# Nanobody design against a STAS/SEC14 domain-containing protein from Pseudomonadota

Target sequence: MSATFSIDTEPELDLVRITMAGLFTSEDIKAFYEARDAAHARLTCRRNWHLTINDLRGMKIQPQESVVRFQQMLGAPEYRSRRLAFVIGRTLARSQLQRALSERGPDTRCFDSVAEAEAWLFQGAIMGSLRAAG

Starting nanobody, numbered sequentially along the chain: EVQLVESGGGLVQAGESLRLSCAASGSLSSFARAGWYRQPPGKQREGVAAIFRSGLELYAESVKGRFAISKANAKNTVYLQMNSLRPEDTAVYYCKVRTDTGSYWGQGTQVTVSS

Co-folded model of the target and the binder:
Amino acid sequence: MSATFSIDTEPELDLVRITMAGLFTSEDIKAFYEARDAAHARLTCRRNWHLTINDLRGMKIQPQESVVRFQQMLGAPEYRSRRLAFVIGRTLARSQLQRALSERGPDTRCFDSVAEAEAWLFQGAIMGSLRAAG
Amino acid sequence: EVQLVESGGGLVQAGESLRLSCAASGSLSSFARAGWYRQPPGKQREGVAAIFRSGLELYAESVKGRFAISKANAKNTVYLQMNSLRPEDTAVYYCKVRTDTGSYWGQGTQVTVSS
């Protein structure tokens, strides 16, 4: 049951799009951190003005060691999104995630579907200027 | 691989309307998002409008209220209705779609608005 993930940046929408599935080892989490750094380097908005959608519907219950590492990643202020949406069904993994997010404010929410998450993320948004069209 | 073909550009007078079309080779309903971008003369390419799989629409502030994006999934086509055109809308307009594996661009269609 290997970990898989993808991280894409859509600078014209100030958006980082993440998909994660499976069980993450320490090596998988290290690779994820590096990919997150690379994806954030492609953003063109000011620090923390970006939006993030993280599709976790394929994630399994993670070992507590991995939960702690993910919490540290989410707590890093240089990566904090203006709004952060998780897409994750009503499972034990969602309960694990919600406990890990207990101190985050109203700028972080869980949704059952990508469509609901996008509607919330882009509420009141306008398209930004592109400096480097992809 | 997705191929995109824009059409509907041309020369018009200020205040007139144009409708751009973007025909896609893949199923439009499977794309996460489709959108329109433009590159004015001597400027960087900028976003104009986007439509998400959910139906959510986004617009650049400069075109909000004048332009409307839409899609017809049965025809695999994305549209941009451009009303009340102004000389500053002059640009090459590009269609873009986003899939699970990346982004694909059309070759562009010229829109020129004379005063």
């Amino acid at each position: 049951m290997s970990a898989t993930f993808s991280i894409d940046t859509e600078p014209e929408l100030d958006l980082v799009r993440i998909t994660m599935a499976g069980l993450f080892t320490s090596e998988d989490i290290k690779a994820f951190y590096e990919a997150r750094d690379a994806a954030h380097a492609r953003l063109t908005c000011r620090r923390n003005w970006h939006l993030t959608i993280n599709d976790l519907r394929g994630m399994k219950i993670q070992p507590q060691e991995s939960v702690v590492r993910f919490q540290q990643m989410l707590g890093a202020p240089e990566y904090r999104s203006r709004r952060l949406a998780f897409v994750i069904g009503r499972t034990l993994a969602r309960s694990q995630l919600q406990r890990a997010l207990s101190e985050r404010g109203p700028d972080t929410r869980c949704f059952d579907s990508v469509a609901e998450a996008e509607a919330w993320l882009f509420q009141g948004a306008i398209m930004g200027s592109l400096r480097a069209a992809g | 691989e997705v191929q995109l073909v824009e059409s509907g550009g041309g020369l018009v007078q200020a205040g007139e309307s144009l409708r751009l079309s973007c025909a896609a080779s893949g199923s439009l309903s499977s794309f996460a998002r489709a959108g329109w971008y433009r590159q004015p003369p001597g400027k960087q390419r900028e976003g104009v409008a986007a439509i998400f799989r959910s139906g959510l629409e986004l617009y650049a502030e400069s075109v909000k209220g004048r332009f409307a994006i839409s899609k017809a999934n049965a025809k695999n086509t994305v549209y941009l209705q451009m009303n009340s055109l102004r000389p500053e809308d002059t640009a090459v307009y590009y269609c873009k779609v986003r899939t699970d594996t990346g982004s694909y661009w059309g070759q562009g269609t010229q829109v020129t608005v004379s005063s």

All structures and binding effects described here were computed, and none was measured.

## CDR1 and CDR2 along the target's helix and adjoining loop

In round 1, with A32L/L58I in place, the binder was predicted to outbind the starting design by a wide margin. In CDR1, A32 had made no lasting contact, whereas the longer leucine reached the target's helical V114. In CDR2, position 58 shifted from target F122 and A125 to the loop residues A125 and M127. Either nonpolar contact could have driven the gain, and the pair became the working design.

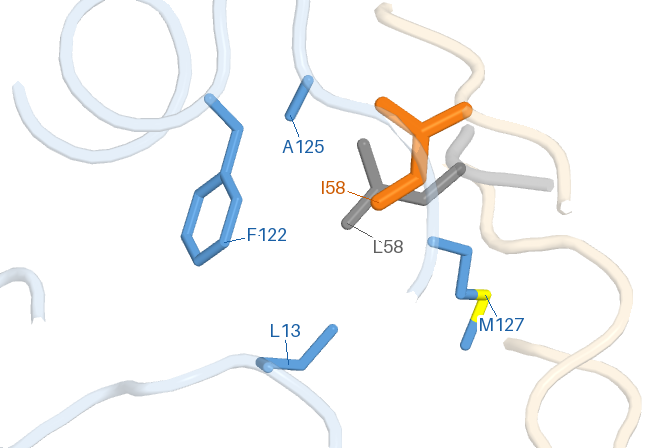
L58I near target F122, A125 and M127, with the old side chain gray, the new one orange and target residues blue. Dashes in these pictures mark polar contacts in a single prediction; a bond that most other predictions lack is treated as absent in the text.

In round 2, L32N/F52S was predicted to reduce affinity severely. L32 had rested on target V114, and F52 of CDR2 on E118 and F122. The variant could not be placed reliably on the target, perhaps because small polar side chains covered this surface poorly. It was dropped.

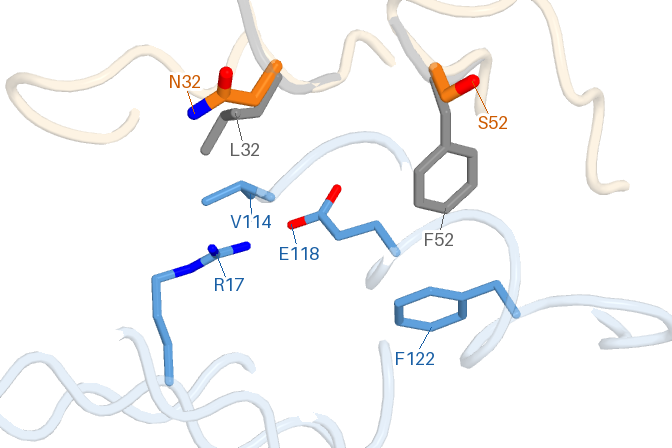
L32N/F52S laid onto the earlier pose, near target V114, E118 and F122.

After L32Q/L56Y in round 3, predicted affinity was much lower, and the pair was discarded. The polar Q32 lost hold of target V114. In CDR2, L56 had touched target A119 and F122, but tyrosine kept only F122. Binder S54 also took over from R53 against target A115. The reduced nonpolar packing was a plausible cause.

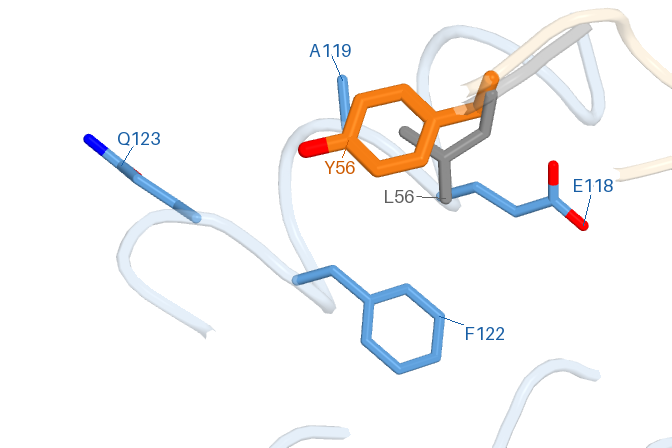
L56Y near target A119 and F122, with the old binder laid onto the new pose.

When S54L/D100E went into the binder in round 4, predicted affinity rose. S54 in CDR2 had only grazed target A115 and A119, while leucine settled against both and E116. In CDR3, D100 had lacked a stable partner. The longer glutamate formed a salt bridge with target R57, though it also approached the like-charged D55. Both replacements seemed to benefit from extra reach, and both joined the working design.

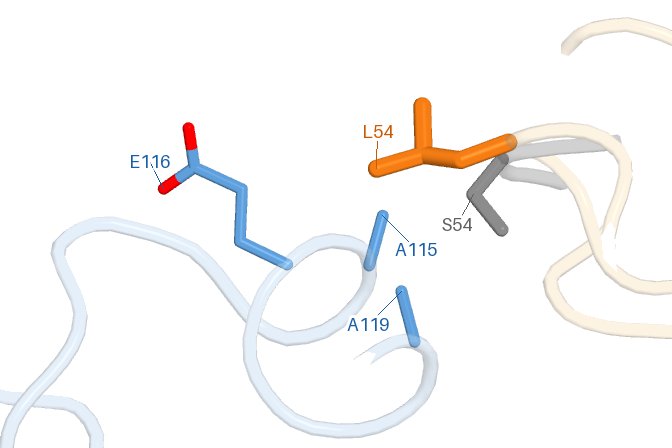
S54L beside target A115, E116 and A119.

## The helix face and the charged strands

With F52Y/R98I in place in round 5, the binder was predicted to fall far short of the working design. F52 had lain against target E118 and F122, and R98 of CDR3 had formed salt bridges with strand residues D8 and E10, close to the positive R17. No reliable pose emerged, so an ill-fitting hydroxyl could not be distinguished from the loss of charge pairing. Neither replacement was kept.

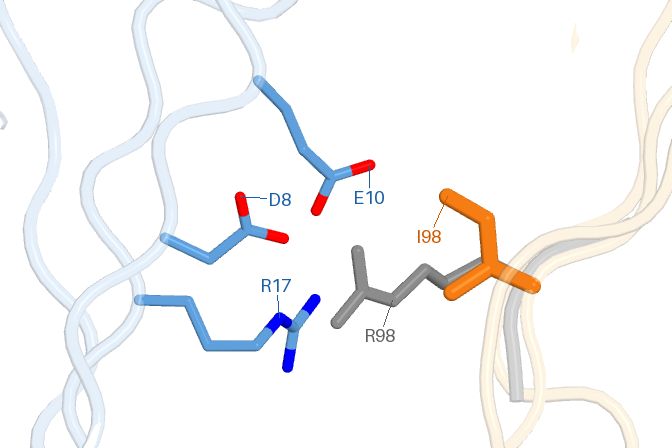
R98I laid onto the earlier pose, near target D8, E10 and R17.

Round 6's R53E/R98Y was predicted to be affinity-reducing and was set aside. Position 53 in CDR2 stayed against target A115 despite its reversed charge. Y98 touched and hydrogen-bonded to target E10, in place of arginine's salt bridges. Binder Y37 and K96 also lost their polar links to target E12. Making the binder more negative may have suited this acidic surface poorly.

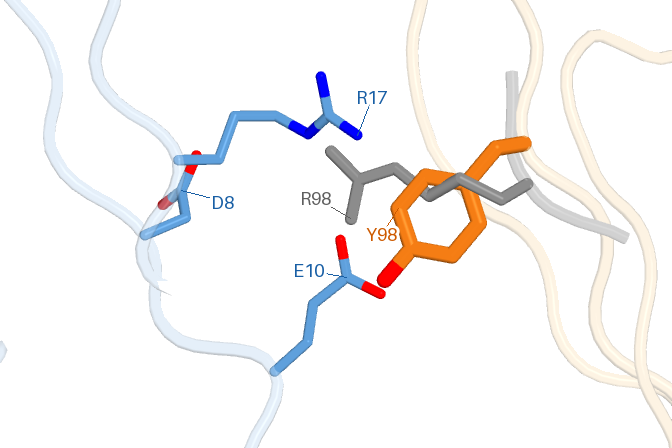
R98Y near target D8, E10 and R17.

After F52I/E100K in round 7, predicted affinity was far lower, and the working design stood. The variant had no dependable pose. Isoleucine, branched close to the backbone, may have fitted target E118 and F122 less well than phenylalanine, while lysine put a positive charge where E100 had paired with target R57.

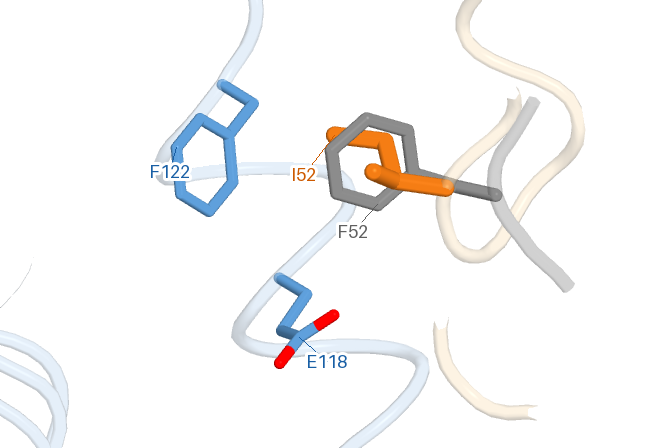
F52I laid onto the earlier pose, beside target E118 and F122.

When F52L/R98S was introduced in round 8, predicted affinity roughly held. Leucine preserved the packing on target E118 and F122, whereas S98 gave up the salt bridges and merely brushed E10. Binder I58 gained contact with target F122 and I126, while Y37 and K96 lost their polar links to E12. Arginine at 98 thus appeared dispensable in this combination, although the added packing may have masked a cost. The variant was not adopted.

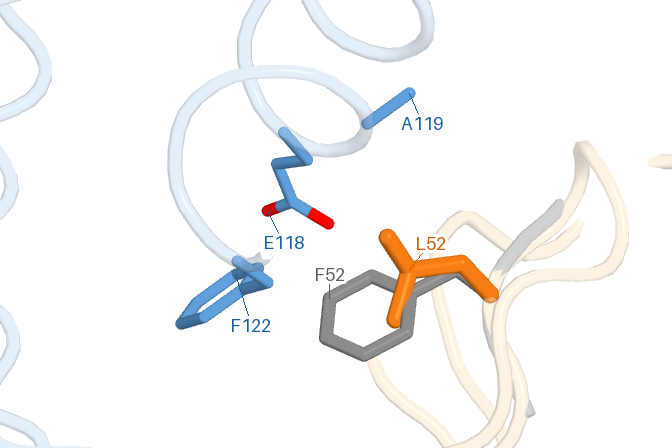
L52 replacing F52 (F52L) near target E118, A119 and F122.

With L54I/E100T in place in round 9, the binder was predicted to underperform the working design badly. I54 only skimmed target A115, E116 and A119, where leucine had packed, and binder R53 slipped off A115. The short, neutral T100 lost the salt bridge to target R57. Both sites that had gained contacts in round 4 had loosened, which probably explained the drop. L54 and E100 stayed.

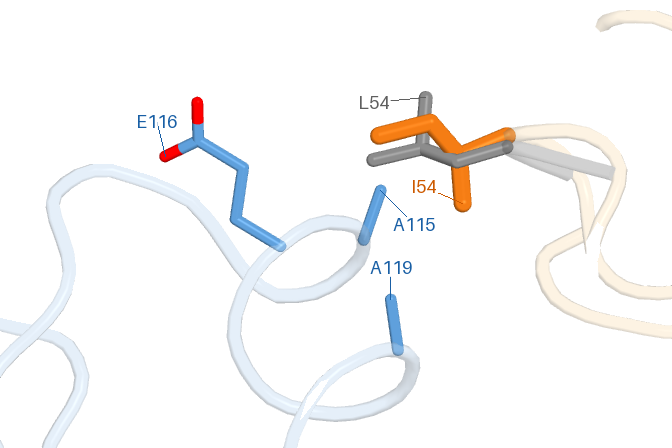
L54I beside target A115, E116 and A119.

Round 10's R33Y/R53Q was predicted to enhance affinity. R33 in CDR1 had paired with target E10 and E118 and touched L13, but lay near the positive R17. Tyrosine hydrogen-bonded to E10 and packed on E10 and L13 without that repulsion, which may have outweighed the lost salt bridges. Q53 kept the contact with target A115. The polar links from binder Y37 and K96 to target E12 disappeared again, suggesting they were not essential. Both replacements entered the working design.

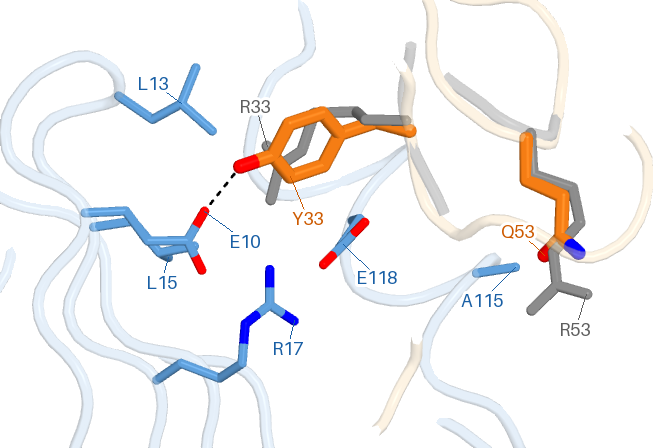
R33Y/R53Q among target E10, L13, R17, A115 and E118.

## CDR2 and its neighbors around the F122 patch

After G55D/I58L in round 11, predicted affinity was lower, and the pair was dropped. Position 55 in the binder's CDR2 had no persistent contact as either residue. L58 retained target A125 and M127 and added F122, while binder F52 gained L13. These contacts did not explain the decline, though losing glycine's backbone freedom might have contributed.

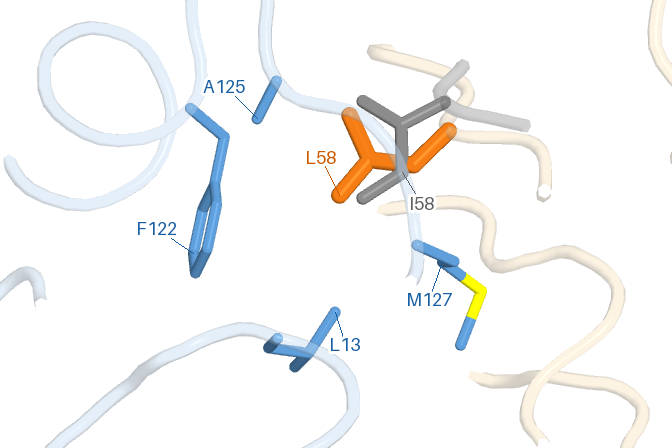
I58L near target F122, A125 and M127.

When Q53F/E100Y was tried in round 12, predicted affinity fell. F53 touched target A115 just as glutamine had, gaining no new partner for its ring. Y100 lay against target V114 instead of pairing with R57, possibly a poor exchange for a salt bridge. The working design was unchanged.

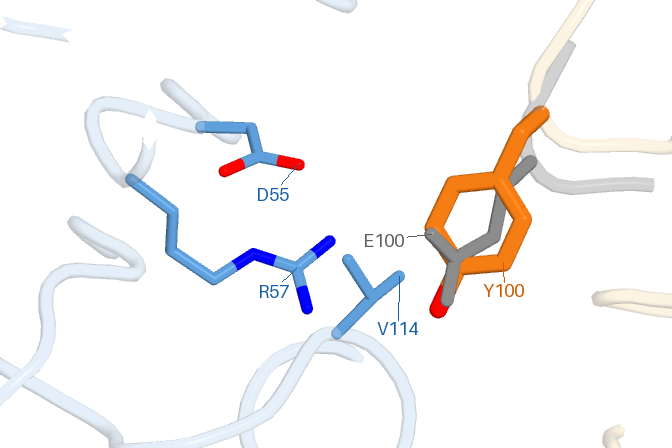
E100Y near target D55, R57 and V114.

With F52P/K96Y in place in round 13, the binder was predicted to bind far more weakly than the working design, and the pair was discarded. Proline removed the ring that had covered target E118 and F122 and may have distorted CDR2. Tyrosine removed the charge of CDR3's K96, by then paired with target E10. Without a credible pose, the cause remained uncertain.

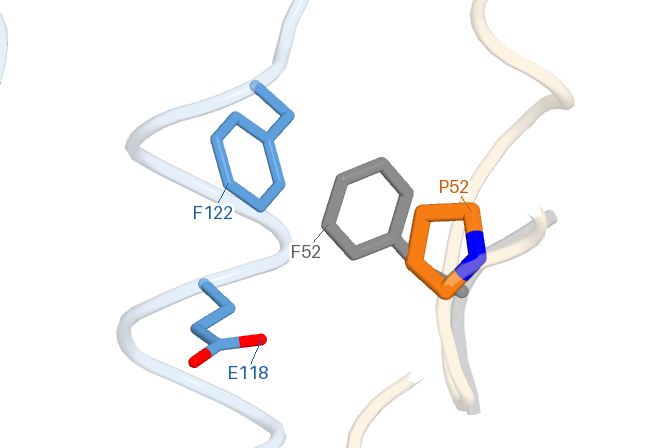
F52P laid onto the earlier pose, beside target E118 and F122.

In round 14, L32I/F52M was predicted to lower affinity and was not kept. I32 held target V114 and added E118, while M52 retained F122 but lost E118. Both side chains were still nonpolar, so shape may have mattered, with flexible methionine covering the helix less well than phenylalanine or leucine.

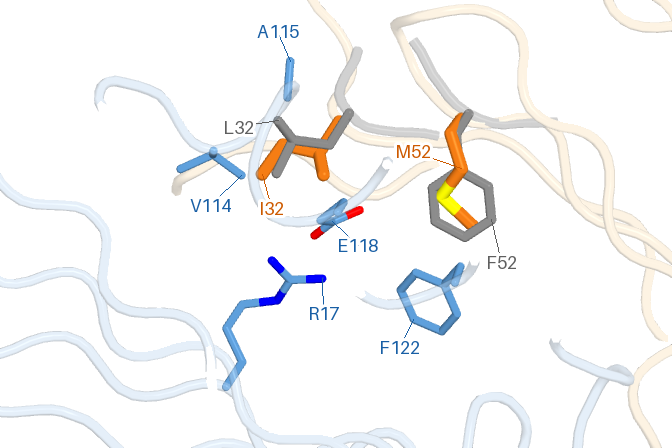
L32I/F52M near target V114, E118 and F122.

After I58Q/K96Y in round 15, predicted affinity was much lower, and the working design remained. Glutamine put a polar group where I58 had met target A125 and M127, and tyrosine again removed the charge facing E10. No trustworthy pose was found. Both K96Y variants had ended this way, which cast suspicion on that replacement without isolating it.

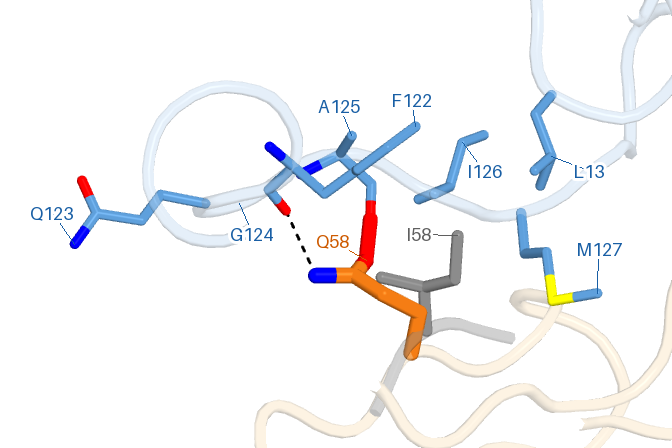
I58Q laid onto the earlier pose, near target F122, A125 and M127.

## The interface as a whole

The best design came from round 10 and carried A32L/R33Y/R53Q/S54L/L58I/D100E. It was predicted to bind far better than the start, with a confidently modelled interface.

Final sequence: EVQLVESGGGLVQAGESLRLSCAASGSLSSFLYAGWYRQPPGKQREGVAAIFQLGLEIYAESVKGRFAISKANAKNTVYLQMNSLRPEDTAVYYCKVRTETGSYWGQGTQVTVSS

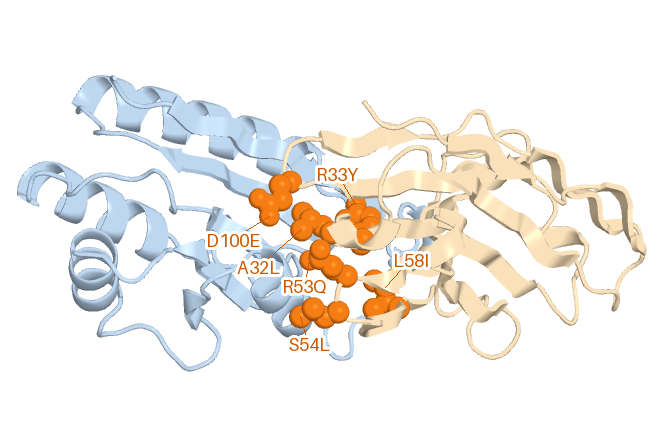
The final complex, with the target pale blue, the binder pale orange and side chains that differ from the start as orange spheres.

Because replacements always came in pairs, the preferences at single positions remained inferences. The predictions favored close nonpolar packing along the target's helix: binder L32 on V114, F52 on E118 and F122, L54 on A115 and E116, and L56 on F122. At the adjoining loop, they favored binder I58 against A125 and M127, beside an untested backbone hydrogen bond from Y59 to M127.

On the charged surface, they favored binder Y33 against target E10 and L13, a positive K96 near E10, and a glutamate at 100 that reached R57. Binder R98 paired with target D8 and E10, though serine was tolerated there alongside F52L. Position 53 touched target A115 with every side chain tried, and the neutral glutamine was the one retained.

The predictions argued against polar side chains at binder positions 32 and 58, isoleucine at 54, tyrosine at 56 or 96, and giving up the acid at 100. At 52, leucine was the only alternative to phenylalanine that appeared without a predicted loss.